# Fitting a minibinder to an OmpR-family response regulator

The surface this binder covers is largely helical, with short strands and loops at its edges, and it mixes charged side chains with nonpolar ones. It belongs to an OmpR-family DNA-binding response regulator from Azospirillaceae, a protein with receiver and winged-helix domains. Every structure and every effect on binding described here is a computational prediction, not a measurement.

Target sequence: MPEILVVEDADGPRNDLIDYLCLKQYGASGAADGAEARALLAQQRFDLVILDIGLPDCHGFDLAREIRDRYGLSCGIIMLTGMGGVDDKVAGLASGADIYLVKHASLREVEANVRSLLRRLSETVTVAPKPAHARPVTDWRLEDTSWCLTSPHGAQVQLTATEFACIAKLMKARGSAIPRQDLIAALDRPSMRYNERNLDGLISRLRRKVAQFCGMELPISVVYGVGYVFRPIAA

Starting binder, 85 residues: MIVWAKRYRRNGRVTIILETDDGNEYKFVINEKTKRIMLAIYSPDNYDEDYDDYYKIEVEEVEKLVDDEDVIEYLRKVYEEVLRR

Here is the predicted structure of the unmutated complex.
């Protein structure tokens, strides 16, 4: 079981991340500052450290450098950075951290990077950081690699694998209705007995998620007796 | 019916993994400090969607999310042990 150290001064975010990592069956320990982190690092080995740049008693880059100097590449390092951390890029290059994430990244995104980094530490591969986007969005966009749906107003919602497969199939049809059976087949769930009730439930939950995170109605309509259609707002 | 159960305590959390005879899997993490519960339910019908999904709840909310009485009772017994610590 991989051992992860979470260094974050805010109790809520720190506890939530540790609880989620435990849910995913990692070993996870927390430190509220650099002093606690150093004490824990002296007591045991960690396979990965997640740390905030802004700690109350030290700069996170200094702690990352100490970890890299002591443990080399055997300990993964993920930095949590604030928005607008352009000045931190130069200092970050010197720190030796493996991955930089924005501080408000979802628990799922943090865990995905933990999983990816732990795999690479056993395989010796490099990691590309996530880019910042400034481009305007005028229609619905679906990102194949991140499974992220972007509304016409630029609001984003993270999709599960099943949600992504469903939306991708509907969007590729370019306004043609897709029978429920064809949508179910596109989900590629061979270990599951997926039926039309499960699909209707998926669509219902997805509508609620998009309304919550995007403030917009998901443009998927029922075609009675047939299935579903993606009907985006006409230009 | 619970057909398999695992429980362990680590890093100030109590983790519970339960499997029931209908194929559902329940994972609970009880934070000993905050007393809150992180819950994931993996069902045969929604496995991929359930993999990343979770709830952050109080113990009183469990009956709204779990309809297996044995699972509810198992969690409540463990939760009361945590409260006594």
């Amino acid at each position: 079981m991989p051992e992860i150290l979470v260094v974050e001064d805010a109790d809520g975010p720190r506890n939530d991340l540790i609880d989620y990592l435990c849910l995913k069956q990692y070993g996870a320990s927390g430190a509220a500052d650099g002093a606690e982190a150093r004490a824990l690092l002296a007591q045991q080995r960690f396979d990965l450290v997640i740390l905030d740049i802004g700690l109350p008693d030290c700069h996170g880059f200094d702690l990352a450098r100490e970890i890299r100097d002591r443990y080399g590449l055997s300990c993964g390092i993920i930095m949590l950075t604030g928005m607008g951390g352009v000045d931190d890029k130069v200092a970050g290059l010197a720190s030796g951290a493996d991955i930089y994430l924005v501080k408000h990244a979802s628990l799922r995104e943090v865990e995905a990077n933990v999983r990816s980094l732990l795999r690479r530490l056993s395989e010796t591969v490099t990691v590309a950081p996530k880019p910042a986007h400034a481009r305007p969005v005028t229609d619905w966009r679906l990102e194949d690699t991140s499974w992220c749906l972007t509304s016409p107003h630029g609001a984003q919602v993270q999709l599960t694998a099943t949600e992504f497969a469903c939306i991708a199939k509907l969007m590729k049809a370019r306004g043609s209705a897709i029978p429920r059976q064809d949508l179910i087949a596109a989900l590629d769930r061979p270990s599951m007995r997926y039926n039309e009730r499960n699909l209707d439930g998926l669509i219902s939950r997805l509508r609620r998620k998009v309304a919550q995170f995007c403030g917009m109605e998901l443009p998927i309509s029922v075609v009675y007796g047939v299935g579903y259609v993606f009907r985006p707002i006409a230009a | 019916m619970i057909v398999w159960a695992k429980r362990y305590r680590r890093n100030g959390r109590v983790t519970i993994i339960l499997e029931t005879d209908d194929g559902n899997e329940y994972k609970f993490v009880i934070n000993e400090k905050t007393k809150r519960i992180m819950l994931a339910i993996y069902s045969p019908d929604n496995y991929d969607e359930d993999y990343d999904d979770y709830y952050k709840i109080e113990v009183e909310e469990v009956e709204k999310l779990v309809d297996d009485e044995d699972v509810i009772e198992y969690l409540r017994k463990v939760y009361e042990e945590v409260l006594r610590r």

Each variant edits the binder and is compared with the baseline, the best design up to that point. The starting design has no reliable placement on the target, so its residues have no assignable contacts.

## The binder's sheet, loops and helices

Q: The first edit is tyrosine 47 to tryptophan, in helix 1. Characterise its predicted effect on binding.

A: Neutral: predicted binding is about the same. The larger aromatic ring leaves the binder without a dependable pose, and the edit is dropped.

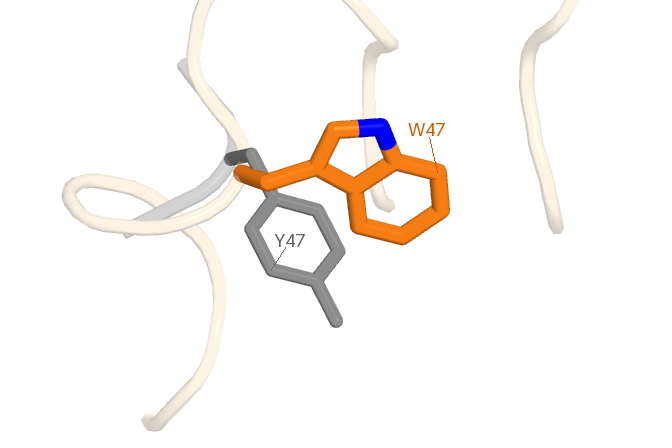
Tyrosine 47 to tryptophan, with the old binder overlaid on the new pose and no target residue near enough to draw; close-ups show old side chains in gray, new ones in orange and target residues in blue. Each close-up shows one of several predicted models, with close polar atoms joined by dashes; the text follows the consensus of the predictions, so the two can differ.

Q: Are arginine 10 to glutamate, in strand 1, and asparagine 11 to aspartate, in the adjoining loop, tolerated together without loss of predicted affinity?

A: No, predicted affinity is lost, and the pose stays uncertain. The added negative charge may suit this acidic stretch of target poorly, but neither edit can be blamed individually.

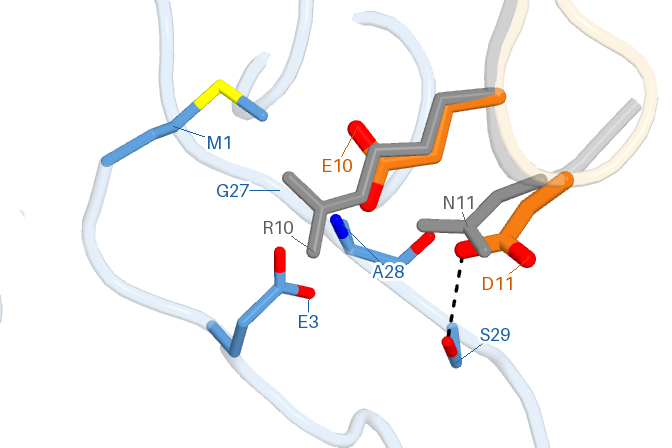
Arginine 10 to glutamate and asparagine 11 to aspartate, overlaid near target Met1, Glu3, Gly27, Ala28 and Ser29.

Q: In the computational model, does asparagine 31 to tyrosine, in strand 3, tighten or loosen the complex?

A: It loosens the modelled complex. A small amide becomes a bulky ring, but there are no trustworthy contacts to explain the loss.

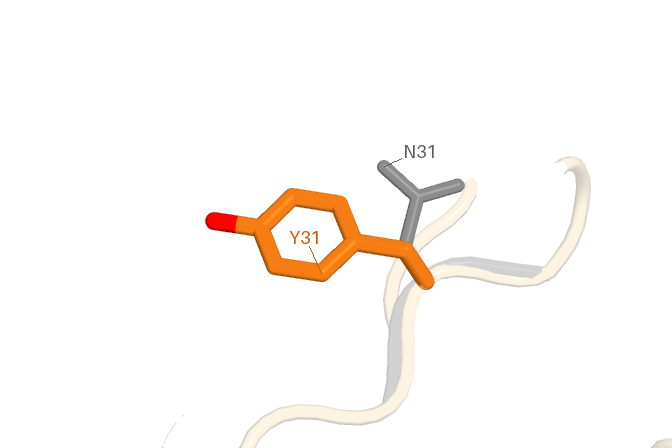
Asparagine 31 to tyrosine in overlay, with no target residue near enough to draw.

Q: Answer with up, down, or flat: how does combining methionine 38 to tyrosine, in strand 4, with leucine 75 to phenylalanine, in helix 3, affect predicted binding?

A: Down. Both edits replace flexible side chains with rigid rings, which may be harder to accommodate. The placement remains unsettled, and their effects cannot be separated.

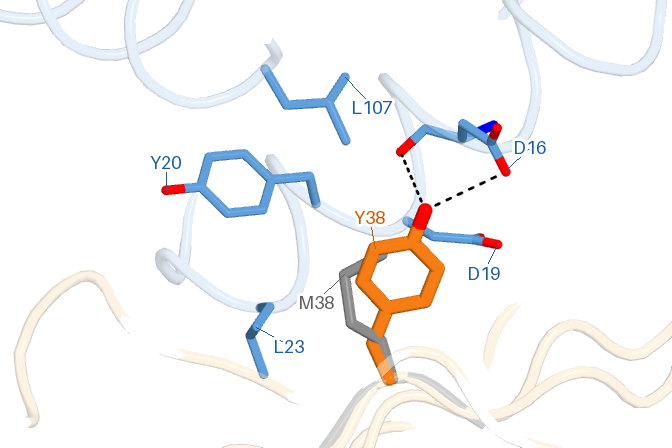
Methionine 38 to tyrosine, overlaid near target Asp16, Asp19, Tyr20, Leu23 and Leu107.

Q: What would you expect arginine 10 to phenylalanine, in strand 1, to do to the strength of binding, if anything?

A: Probably nothing: the prediction is about level and still offers no firm pose. Losing the positive charge here has no evident cost in this background, and Arg10 stays.

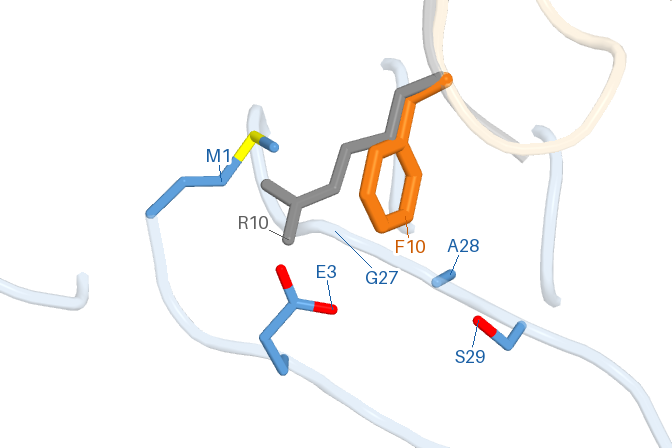
Arginine 10 to phenylalanine, overlaid near target Met1, Glu3, Gly27, Ala28 and Ser29.

Q: What happens to predicted affinity when alanine 40 to glutamate, in strand 4, and aspartate 45 to glutamine, in a loop, are introduced together?

A: Predicted affinity holds roughly steady. The pair moves a negative charge from loop to strand without settling the binder on the target, and is not kept.

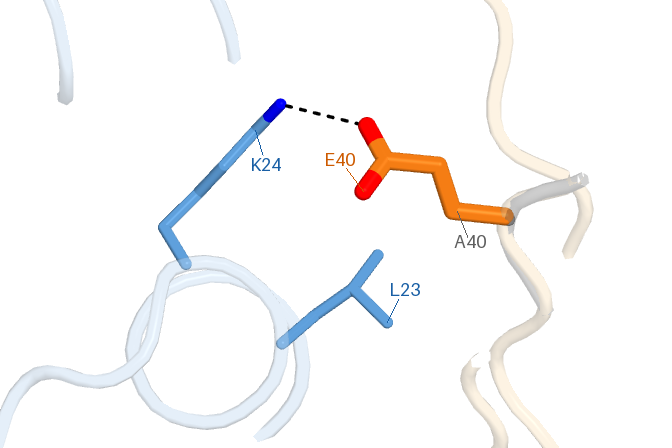
Alanine 40 to glutamate, overlaid near target Leu23 and Lys24.

## Strand 3 and the region around helix 1

Q: Characterise the predicted effect of valine 29 to isoleucine, in strand 3.

A: Unfavourable: predicted binding suffers. Isoleucine keeps valine's branching and adds just one carbon. With the pose still in doubt, no particular contact accounts for the result.

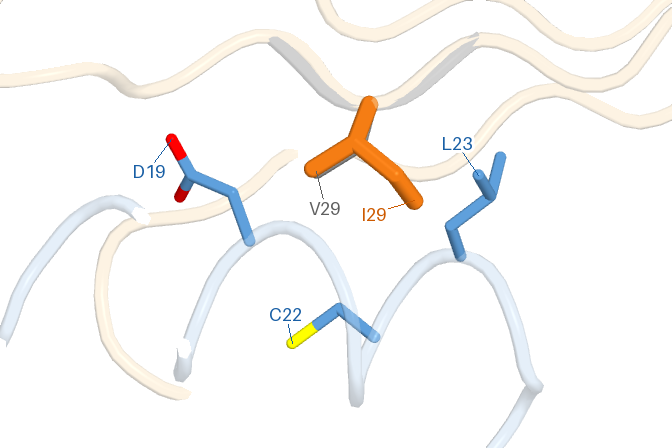
Valine 29 to isoleucine, overlaid near target Asp19, Cys22 and Leu23.

Q: Is valine 29 to leucine, at the same strand position, tolerated without loss of predicted affinity?

A: No, predicted affinity drops and the pose remains unresolved. Leucine and isoleucine branch differently but are both larger than valine, so limited room is a possible common cause. The starting design remains the baseline.

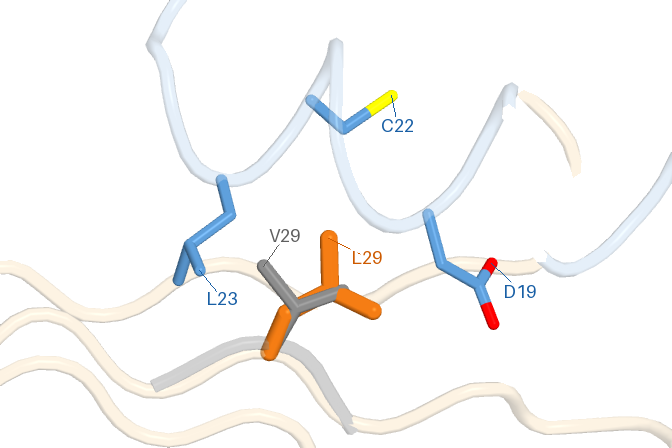
Valine 29 to leucine, overlaid near target Asp19, Cys22 and Leu23.

Q: In the model, does aspartate 52 to glycine, in helix 1, tighten or loosen the complex?

A: Neither; the modelled binding is essentially unchanged, and the edit is set aside. With neither design reliably docked, this says little about the aspartate's value in a formed interface.

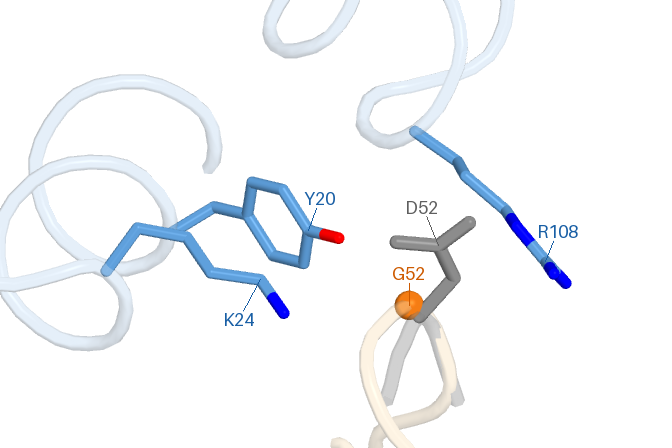
Aspartate 52 to glycine, overlaid near target Tyr20, Lys24 and Arg108.

Q: Up, down, or flat: how does serine 43 to lysine, in the loop before helix 1, affect predicted binding?

A: Up, by a large margin. The binder now takes a definite pose, and this variant becomes the baseline. Lys43 itself makes no lasting contact with the target, so contacts do not explain the gain. It may act indirectly, through the loop's shape or the binder's overall charge.

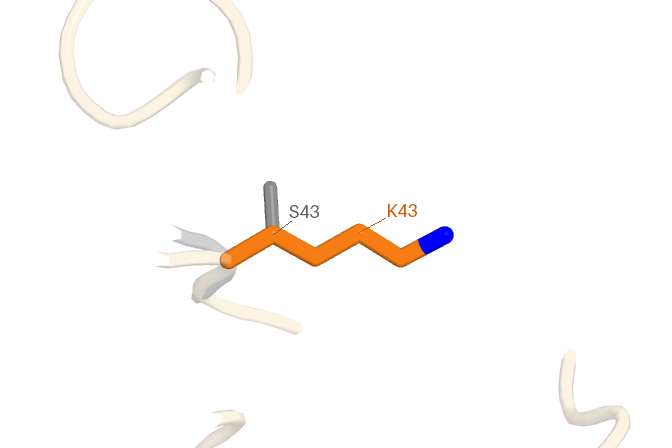
Serine 43 to lysine in overlay, with no target residue near enough to draw.

## Polar side chains in the binder's sheet and turns

Q: Binder Arg13, in strand 2, forms a salt bridge with target Asp19, hydrogen-bonds to Asn15 and lies against Ile18 and Cys22. Binder Asp22, in a loop, only grazes target Arg205. What would you expect from arginine 13 to isoleucine together with aspartate 22 to valine?

A: Probably much weaker binding. The model no longer places the binder reliably. Isoleucine cannot reproduce arginine's polar bonds, which is a plausible cause, although this variant cannot separate the two edits.

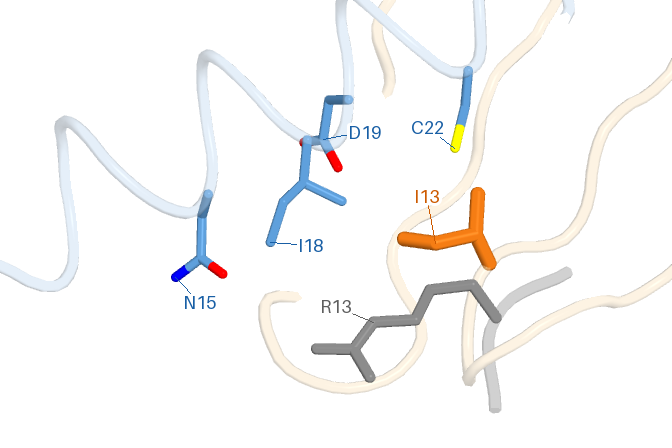
Arginine 13 to isoleucine, with target Asn15, Ile18, Asp19 and Cys22.

Q: Binder Asn11, in a loop, rests against target Ala28 and hydrogen-bonds to its backbone. What happens to predicted affinity with asparagine 11 to serine?

A: Predicted affinity falls sharply, and the pose becomes uncertain. Serine can form hydrogen bonds but is shorter and may not reach that backbone. Aspartate, tried earlier in a losing pair, lacks the donor group, so both results fit a need for asparagine's amide.

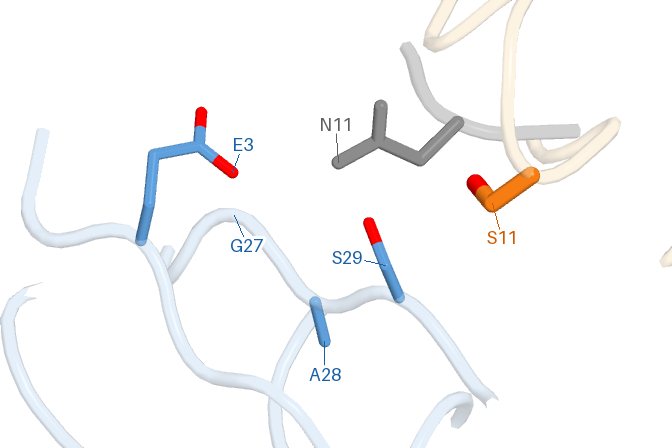
Asparagine 11 to serine, with the variant laid onto the baseline pose beside target Glu3, Gly27, Ala28 and Ser29.

Q: Binder Glu25, in strand 3, contacts target Thr160 and hydrogen-bonds to the backbone of Ala161. Binder Lys56, in strand 5, pairs with target Asp16. Characterise the predicted effect of glutamate 25 to aspartate with lysine 56 to glutamate.

A: Strongly unfavourable: predicted binding suffers and the defined pose disappears. The shorter acid at 25 may miss its backbone partner, while an acid at 56 would repel target Asp16. Either edit, or both, could be responsible.

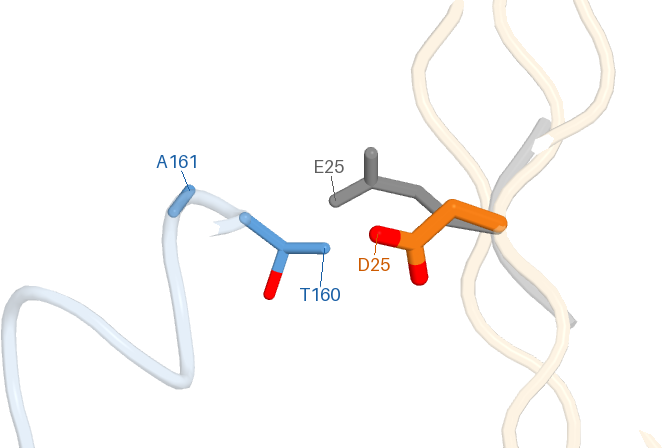
Glutamate 25 to aspartate, with target Thr160 and Ala161.

Q: In the baseline, binder Arg13 still engages target Asn15, Ile18, Asp19 and Cys22. Is arginine 13 to phenylalanine, on its own, tolerated without loss of predicted affinity?

A: No, the predicted loss is large, and no dependable pose remains. This variant isolates position 13. Like isoleucine, phenylalanine offers nonpolar surface without charge or hydrogen bonding, which suggests that packing alone cannot replace the bonds to target Asp19 and Asn15.

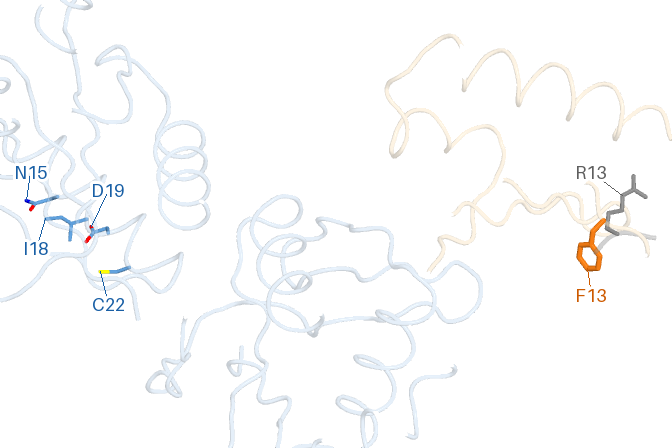
Arginine 13 to phenylalanine, with target Asn15, Ile18, Asp19 and Cys22.

## Helix 1 and the face of the sheet

Q: Binder Asp48, in helix 1, has no consistent partner on the target. In the model, does aspartate 48 to glutamine tighten or loosen the complex?

A: It tightens the modelled complex, and this variant becomes the baseline. Gln48 lies against target Phe213, probably because a longer, uncharged side chain reaches and suits that ring better. Elsewhere, binder Val3 gains a backbone hydrogen bond to target Ser191, and binder Trp4 meets target Tyr194.

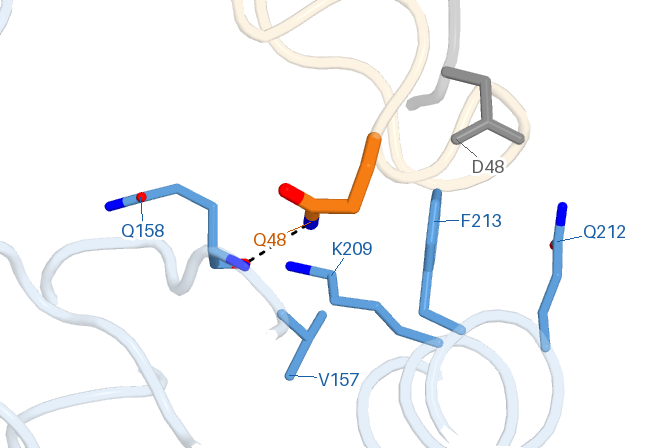
Aspartate 48 to glutamine, with target Val157, Gln158, Lys209, Gln212 and Phe213.

Q: Binder Arg7, in strand 1, just brushes target Arg189. Up, down, or flat: how does arginine 7 to lysine affect predicted binding?

A: Down, so Arg7 stays. Lys7 holds no persistent target contact. Binder Asp52 gains a salt bridge with target Lys24, but binder Gln48 loses its contact with target Phe213. The charge is conserved, so a subtle shift in the binder's seating may be the cause.

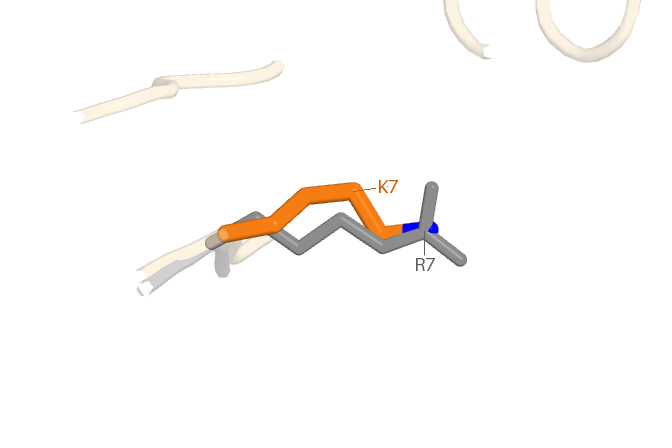
Arginine 7 to lysine, with no target residue near enough to draw.

Q: Binder Lys27, in strand 3, lightly touches target Leu23 and Gln25. Binder Tyr42, in strand 4, lies against target Thr160 and Lys209 and hydrogen-bonds to the latter. What would you expect from lysine 27 to arginine together with tyrosine 42 to alanine?

A: Probably stronger binding, and both edits are kept. Arg27 rests on target Leu23 and hydrogen-bonds to its backbone, while Ala42 makes no steady contact. Binder Ile17 now meets target Gln25, and binder Glu19 packs against and hydrogen-bonds to target Thr160. Strand 1 pays a price, including the contact of binder Trp4 with target Tyr194 and the salt bridge from binder Lys6 to target Asp188.

Arginine's broad tip may hold the backbone better, and removing the tyrosine may open Thr160 to binder Glu19. Neither edit is tested alone, so the gain belongs to the pair.

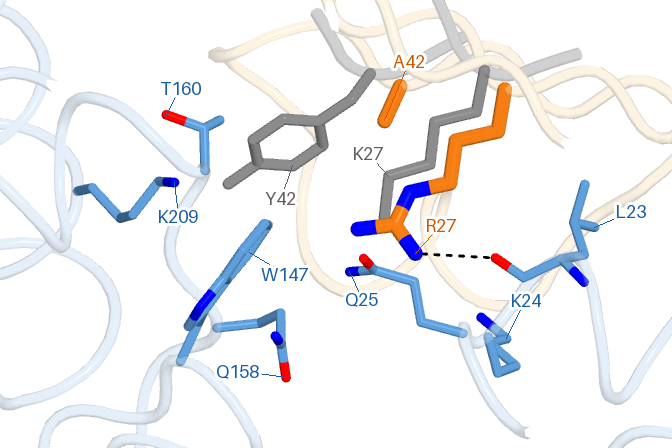
Lysine 27 to arginine and tyrosine 42 to alanine, with target Leu23, Lys24, Gln25, Trp147, Gln158, Thr160 and Lys209.

## The whole interface

The best design carries lysine 27 to arginine, tyrosine 42 to alanine, serine 43 to lysine and aspartate 48 to glutamine. It is predicted to bind far better than the start, with a confidently modelled interface.

Final binder: MIVWAKRYRRNGRVTIILETDDGNEYRFVINEKTKRIMLAIAKPDNYQEDYDDYYKIEVEEVEKLVDDEDVIEYLRKVYEEVLRR

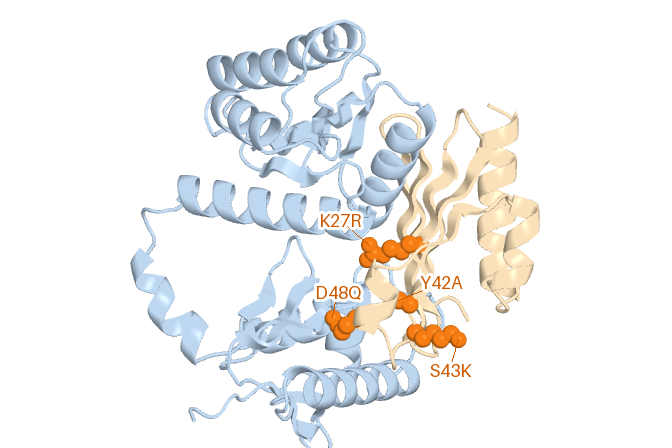
The final complex, with the target in pale blue, the binder in pale orange and side chains that differ from the start as orange spheres.

On the receiver domain, the predictions favor polar side chains with the right reach and charge. The clearest cases are binder Arg13, against target Asp19 and Asn15, and binder Asn11, at the backbone of target Ala28. Binder Lys56 complements target Asp16, and binder Arg27 holds the backbone of target Leu23. Binder Val29, Met38 and Ala40 supply nonpolar packing around that leucine.

On the winged-helix side, the predictions favor a neutral glutamine at binder position 48, against target Val157, Gln158 and Phe213. Binder Glu19 bonds to target Thr160 and Thr162, with alanine at 42 accepted alongside Arg27. Lys43 is favored despite lacking a direct partner. In the final model, binder Tyr47 covers target Gln158 to Thr160 and Lys209, and binder Asp52 forms salt bridges with target Lys24 and Arg108, though both positions were varied only before a pose emerged.

The predictions argue against nonpolar residues at binder position 13, serine at 11, lysine at 7, and aspartate at 25 combined with glutamate at 56. More tentatively, since the evidence comes from undocked designs, they also disfavor enlarging Val29, tyrosine at 31, paired acids at 10 and 11, and paired aromatics at 38 and 75.